The target was a host attachment protein from Alphaproteobacteria: MKIARGTLLLVVDGSQMMVLRNDGDTVEPELTVIEERRAESEKNADIMADAPGLGFSSAGFGRDTKSRADPHQEAEDRFVIKAAEAFAGHAADQKGDLIIAAPPAALGVLRRKYDAAVKDRLAGEIAKDFANHPVDEIARLVIAYEPS

The starting design was a 93-residue minibinder: QLLFFQASDLDLEFDEAAEDPNVDLDYLQDLLDQVIALRDAGEAEAARMEKGSDYYDHKAHLRYVNKVIREMKDIIAAHRRANRARAAANHNQ

Backbone model:
Amino acid sequence: MKIARGTLLLVVDGSQMMVLRNDGDTVEPELTVIEERRAESEKNADIMADAPGLGFSSAGFGRDTKSRADPHQEAEDRFVIKAAEAFAGHAADQKGDLIIAAPPAALGVLRRKYDAAVKDRLAGEIAKDFANHPVDEIARLVIAYEPS
Amino acid sequence: QLLFFQASDLDLEFDEAAEDPNVDLDYLQDLLDQVIALRDAGEAEAARMEKGSDYYDHKAHLRYVNKVIREMKDIIAAHRRANRARAAANHNQ
């Protein structure tokens, strides 16, 4: 897909996140790293448990009340939600298109949490893990990606 | 990629509906049955694919769909337990 000038790109998986901006154009993209995060070690997962990122607003029958059968997956989901909050903060400061690349499990979590402002500006969603690639390769991978 | 977005759209509809403790369980079951149908079609497609990057991406999407199925089943079971508990409490009054 094309990356318009000023587009914000979220690249996230369960362990790392980048927010990138295209300071070039669609022909010669120039991705600038705006923010980068890495998930903390398992010792620090207890600290993240004290600051829940998911809503627990209603009668407790949705996913926010089900059994905690996989604490590693839950820690990864919380990291992804915090990354989405950071991305929304950057998006609020600009009027560009938004692109998100995340593996299926993470993208599924993100899609439950989009507000309308983010959904209205999404130029693309990529259900792939690009987080382990260099920035210049990420640009090529996004451009080469063909939406189904 | 189509498999992912079809299953994810059903998951979003399910997630919203399941917030209501009085949700129609037949409705939730219908959404689950649709995701199961997507999983079964996706497995049939995988059986016809040559192994390469597209195949492994498709398998990653199938893993996501199977996770959604497990979560939907667990949530429906929790609603059924809650409904039985309420019915038992009302009967004993």

The site comprised a helical patch of the target (Pro104, Leu107, Gly108, Arg111, Arg112) and a neighbouring strand (Glu125 to Ala127), with further contacts at Phe61, Arg63, Lys128, Tyr145 and Ser148. The binder met it mainly through helices 1 and 3. All structures and outcomes were computed, and none was measured experimentally. Each round mutated the reference, meaning the best design so far, and was judged against it.

Round 1 changed Phe14 to Asp in helix 1 and Ala82 to Phe in helix 3, and predicted affinity decreased sharply. Phe14 had grazed target Arg63, and Ala82 had rested against target Phe61. The variant could not be placed reliably, leaving the cause unclear.

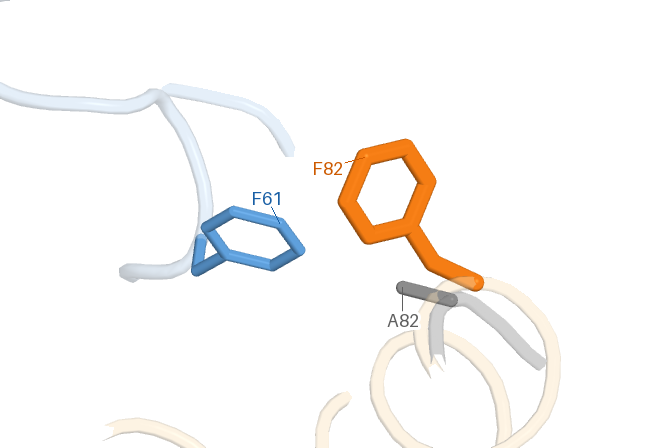
Ala82 to Phe near target Phe61, overlaid on the reference pose, with the old side chain gray, the new one orange and the target blue. Each close-up shows one of several predicted models, with close polar atoms joined by dashes; a bond that most other predictions lack is treated as absent in the text.

In round 2, Gln1 to Leu, Phe5 to Leu and Phe14 to Tyr came out far behind in the prediction. The binder's N-terminal residue lost its hydrogen bond to target Tyr145. In helix 1, Phe5 had covered target Leu107, Arg111 and Glu125, whereas leucine only brushed the last two, suggesting that it filled this surface less well. Tyr14 made no lasting contact.

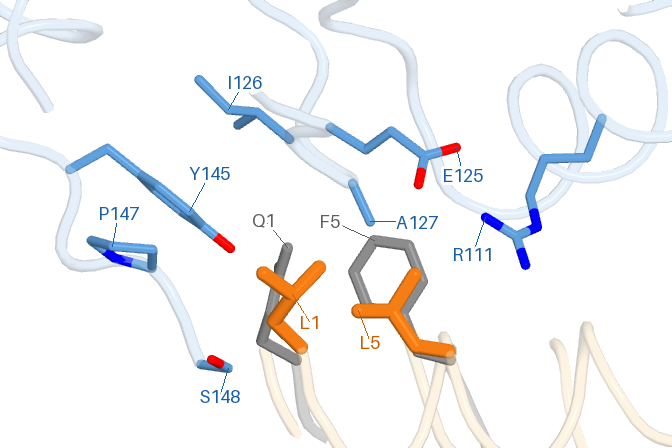
Gln1 to Leu and Phe5 to Leu, with target Arg111, Glu125 and Tyr145.

Round 3 introduced Ala60 to Ser and Glu71 to Trp in helix 3, leaving predicted affinity essentially unchanged and the reference in place. Position 71 traded salt bridges with target Arg63 and Arg112 for packing against Arg63. New contacts from binder Asp74 and Ala78 to target Lys66 and Phe61 may have compensated.

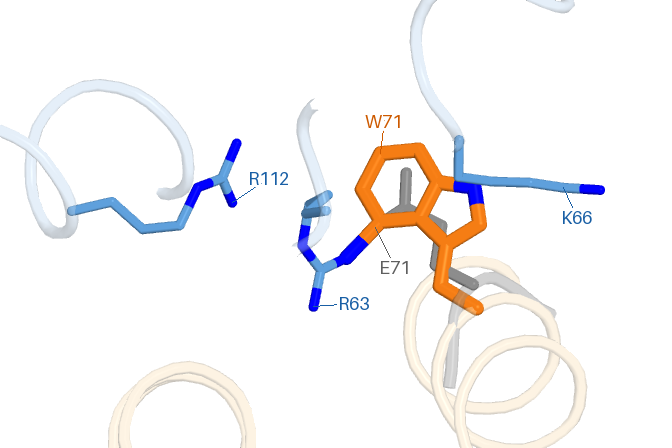
Glu71 to Trp, with target Arg63, Lys66 and Arg112.

Leu12 to Trp and Glu19 to His, both in helix 1, greatly decreased predicted affinity in round 4. Leu12 had lain against target Arg111 and Arg112, whose long carbon chains can accept nonpolar packing. Tryptophan only skimmed target Arg111 and Lys119, perhaps because its ring fitted poorly. Position 19 had no stable contact in either design.

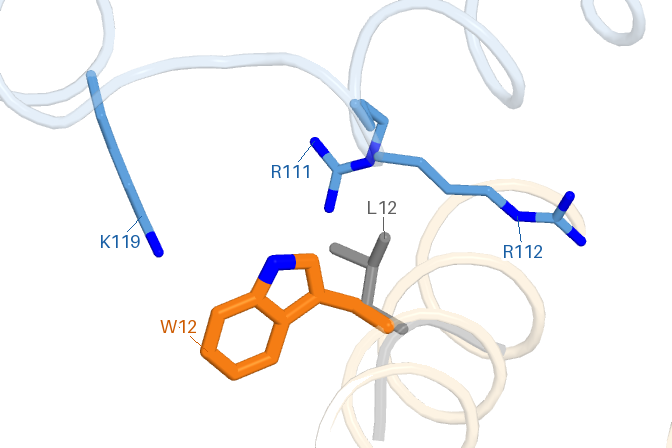
Leu12 to Trp, with target Arg111, Arg112 and Lys119.

Round 5 combined Phe5 to Met, Asp9 to Asn and Asp57 to Gly, and fell far behind in the prediction. No dependable binding arrangement emerged. The mutations removed an aromatic ring and a negative charge from beside target Arg111, along with the helix 3 partner of target Lys128.

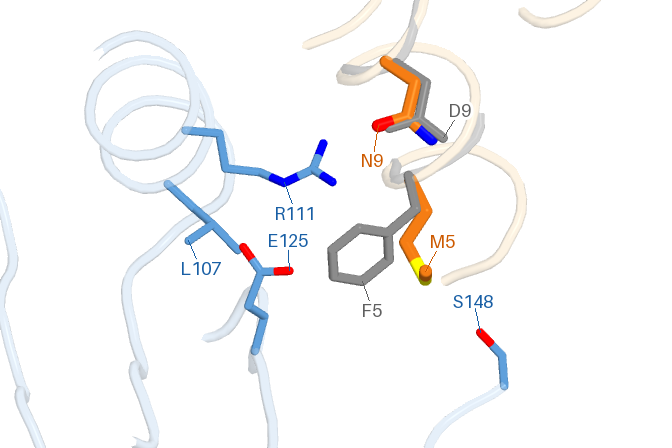
Phe5 to Met and Asp9 to Asn, overlaid on the reference pose near target Leu107, Arg111 and Glu125.

With Asp11 to Glu and Asp15 to Asn in round 6, predicted affinity decreased. Both helix 1 aspartates had formed salt bridges with target Arg63, and neither the longer glutamate nor the neutral asparagine did so. Glu11 still paired with target Arg112, but binder Glu71 no longer did, pointing to a thinner charge network.

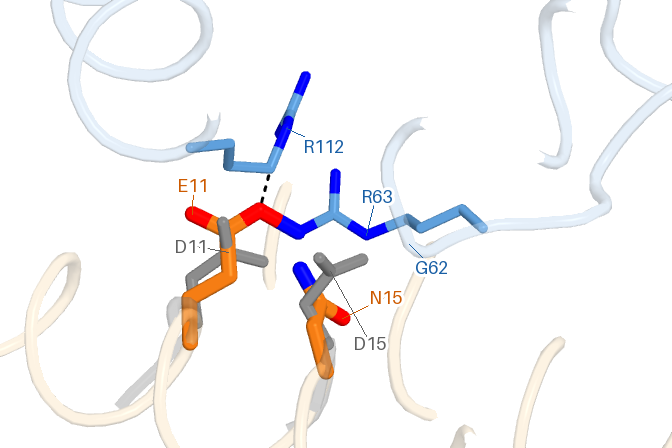
Asp11 to Glu and Asp15 to Asn, with target Arg63 and Arg112.

Round 7 tested Asp11 to Met, Asp15 to Trp and Val68 to Thr, giving a large decrease in predicted affinity. The binder's position became uncertain. Removing both acids facing target Arg63 was a plausible cause, although Val68, which had no steady target contact, might have supported helix 3.

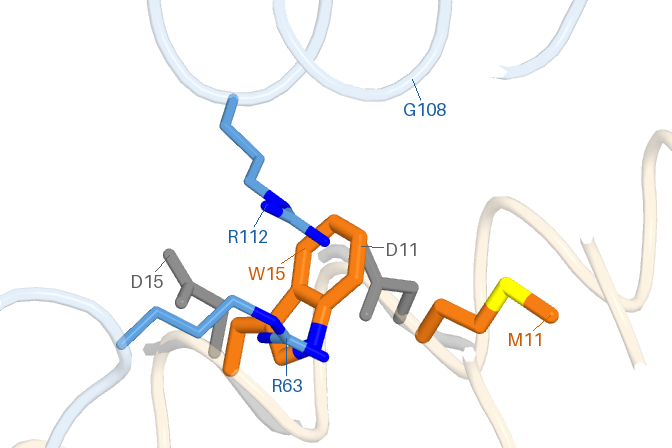
Asp11 to Met and Asp15 to Trp, overlaid on the reference pose near target Arg63 and Arg112.

In round 8, Leu2 to Glu, Ile36 to Glu and Asp57 to Ser came out ahead in the prediction, and all three were carried forward. At the start of helix 1, Glu2 kept the backbone hydrogen bond to target Ser148 and added a hydrogen bond to target Tyr145, which a leucine side chain cannot make. This may have helped, but it was not tested alone. Ser57 gave up the salt bridge with target Lys128, and Glu36 in helix 2 made no stable contact.

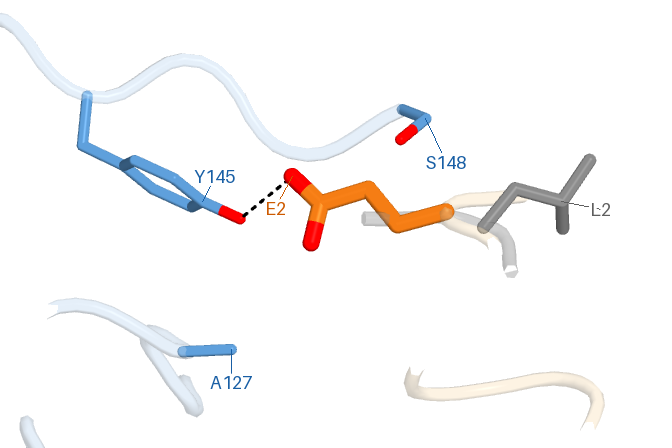
Leu2 to Glu, with target Ala127, Tyr145 and Ser148.

Round 9 made Glu2 to Pro, Ser8 to Asp and Glu71 to Asp, and predicted affinity decreased steeply. Ser8 in helix 1 had hydrogen-bonded to target Arg111. An acid might seem suited to that spot, but the variant yielded no reliable complex from which to separate the three effects.

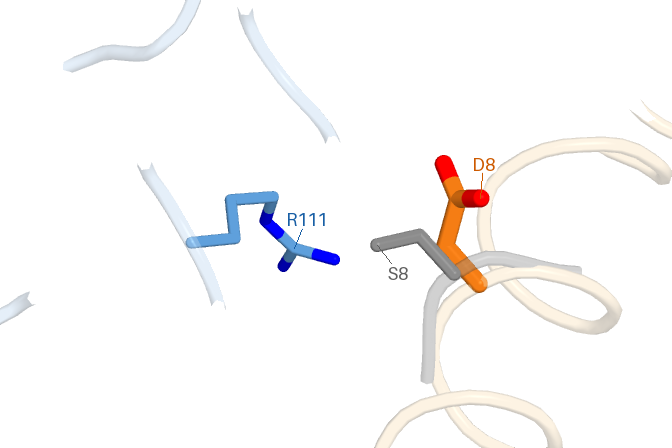
Ser8 to Asp, overlaid on the reference pose beside target Arg111.

Glu2 to Val, Leu12 to Glu and Pro21 to Val put round 10 far behind in the prediction. Val2 lacked the hydrogen bond to target Tyr145, while Val21 preserved the loop's contact with target Phe61. Glu12 gained a salt bridge with target Arg111 but left Arg112, suggesting that packing across both arginines mattered more than added charge.

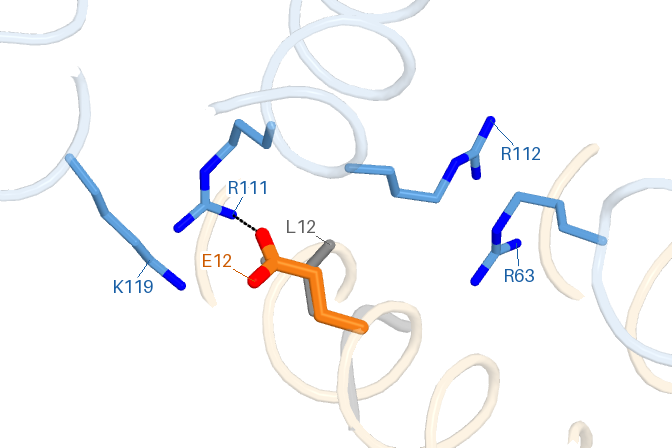
Leu12 to Glu, with target Arg63, Arg111, Arg112 and Lys119.

Round 11 paired Leu12 to Ala with Glu71 to Lys, and predicted affinity decreased greatly. The complex could not be modelled with confidence. Alanine probably offered too little packing surface, and lysine put a positive charge where glutamate had paired with target Arg63 and Arg112.

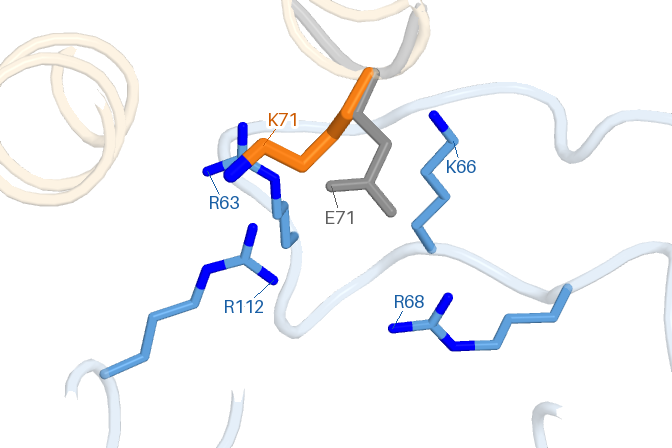
Glu71 to Lys, overlaid on the reference pose near target Arg63, Lys66, Arg68 and Arg112.

In round 12, Phe5 to Tyr, Asp11 to Glu and Glu71 to Gly came out far behind in the prediction, with no trustworthy placement. The added hydroxyl may have been awkward where Phe5 met target Leu107 and Ala127. Glycine removed an acid and may have loosened helix 3.

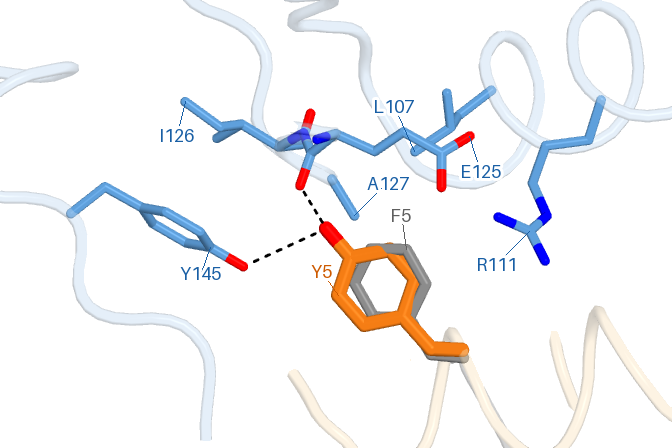
Phe5 to Tyr, with target Leu107, Arg111, Glu125 and Ala127.

Round 13 changed Asp11 to Phe, Asp15 to Glu and Glu71 to Asp, which decreased predicted affinity. The binder shifted, and positions 11 and 71 lost their salt bridges with target Arg63 and Arg112. Glu15 reached target Arg112, apparently without making up the difference.

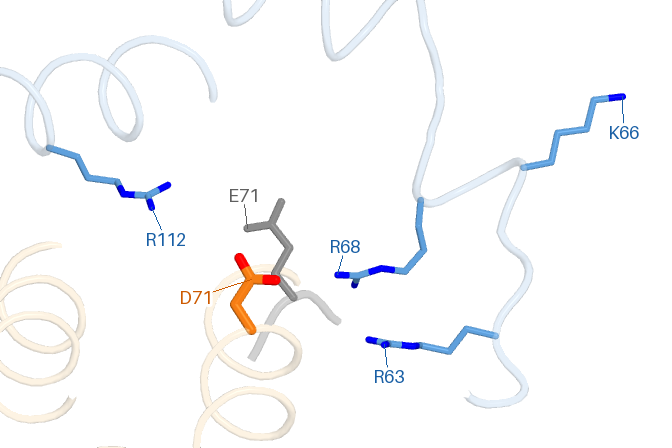
Glu71 to Asp, with target Arg63, Lys66, Arg68 and Arg112.

His61 to Val and Ala77 to Met, both in helix 3, increased predicted affinity in round 14 and entered the reference. By this stage His61 only grazed target Pro104 and Ala127. Valine settled against Pro104, plausibly because a compact nonpolar side chain suited the proline ring. Binder Tyr64 and Lys67 gained contacts with target Ala105 and Gln73, respectively, while Glu2 lost its bond to target Tyr145. Met77 had no lasting contact, though an indirect contribution remained possible.

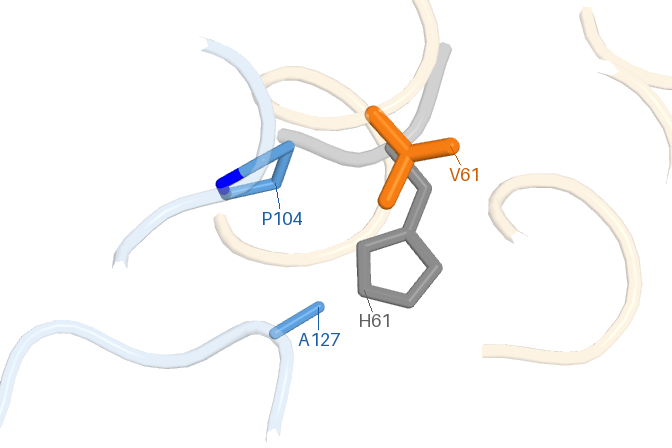
His61 to Val, with target Pro104 and Ala127.

Round 15 combined Asp11 to Phe, Asp15 to Glu and Asp74 to Glu, came out about level in the prediction, and was not kept. As the binder shifted, Phe11 lay against target Arg112 and Glu15 took over the salt bridge to it. This may have offset the lost contacts with target Ala105 and Gln73. Glu74 only brushed target Thr65.

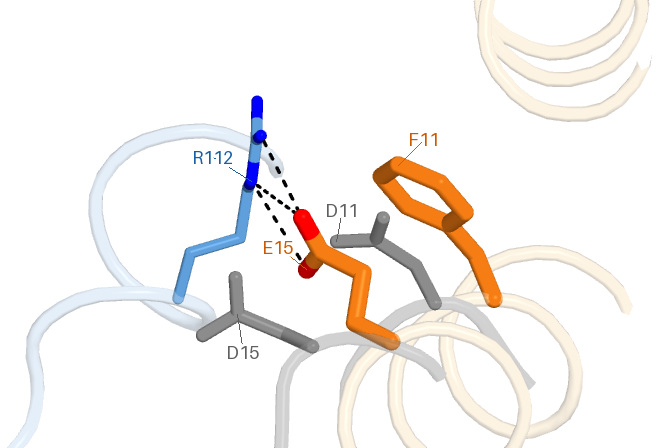
Asp11 to Phe and Asp15 to Glu, with target Arg112.

With Phe4 to Tyr and Glu71 to Ile in round 16, predicted affinity decreased sharply. In helix 1, Tyr4 hydrogen-bonded to the backbone of target Pro104 and Gly108 but lost phenylalanine's packing against Gly108 and Arg111. Ile71 touched target Arg63 instead of pairing with Arg112, and binder Val61 left target Pro104. The new hydrogen bonds seemingly could not repay these losses.

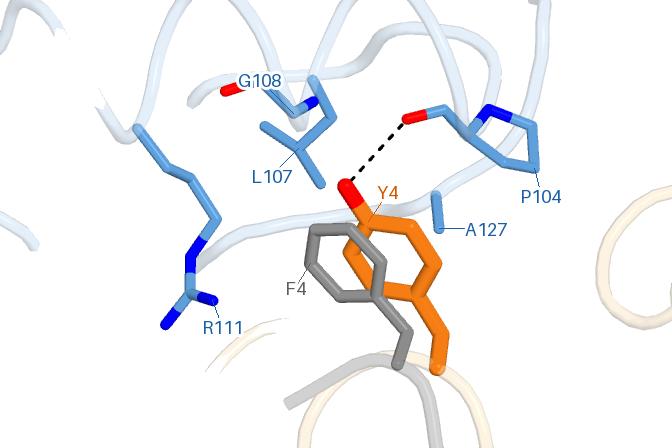
Phe4 to Tyr, with target Pro104, Leu107, Gly108, Arg111 and Ala127.

The best design came from round 14 and carried Leu2 to Glu, Ile36 to Glu, Asp57 to Ser, His61 to Val and Ala77 to Met: QELFFQASDLDLEFDEAAEDPNVDLDYLQDLLDQVEALRDAGEAEAARMEKGSDYYSHKAVLRYVNKVIREMKDIIMAHRRANRARAAANHNQ

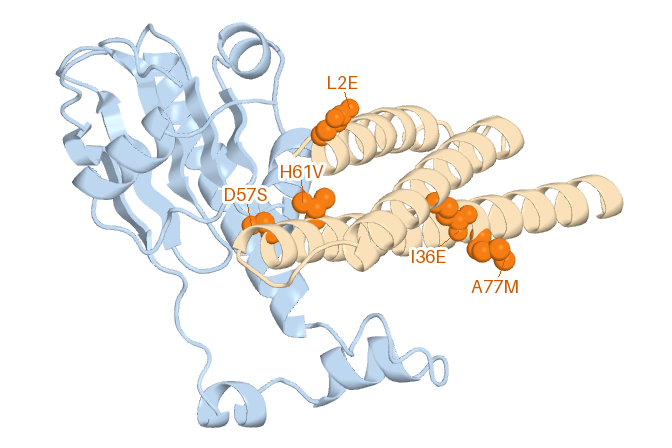
The final complex, with the target pale blue, the binder pale orange and side chains that differ from the start as orange spheres.

Overall, the predictions favored nonpolar packing bordered by partners for the target's arginines. Binder Phe4 and Phe5 covered the surface around target Leu107, and Leu12 spanned target Arg111 and Arg112. Small nonpolar Ala60 and Val61 joined aromatic Tyr64 against target Pro104. Binder Ser8 and Asp9 engaged target Arg111, and the acids Asp11 and Glu71 paired with target Arg112. At the edges, binder Gln1 hydrogen-bonded to target Tyr145, and Lys67 paired with target Asp77.

The predictions disfavored variants with tyrosine at binder position 4 or 5, nonaromatic residues at 5, larger, smaller or charged residues at 12, or lysine at 71. Individual acids could be traded where other contacts appeared, but without a predicted gain. Because every round combined mutations, these preferences remained inferences.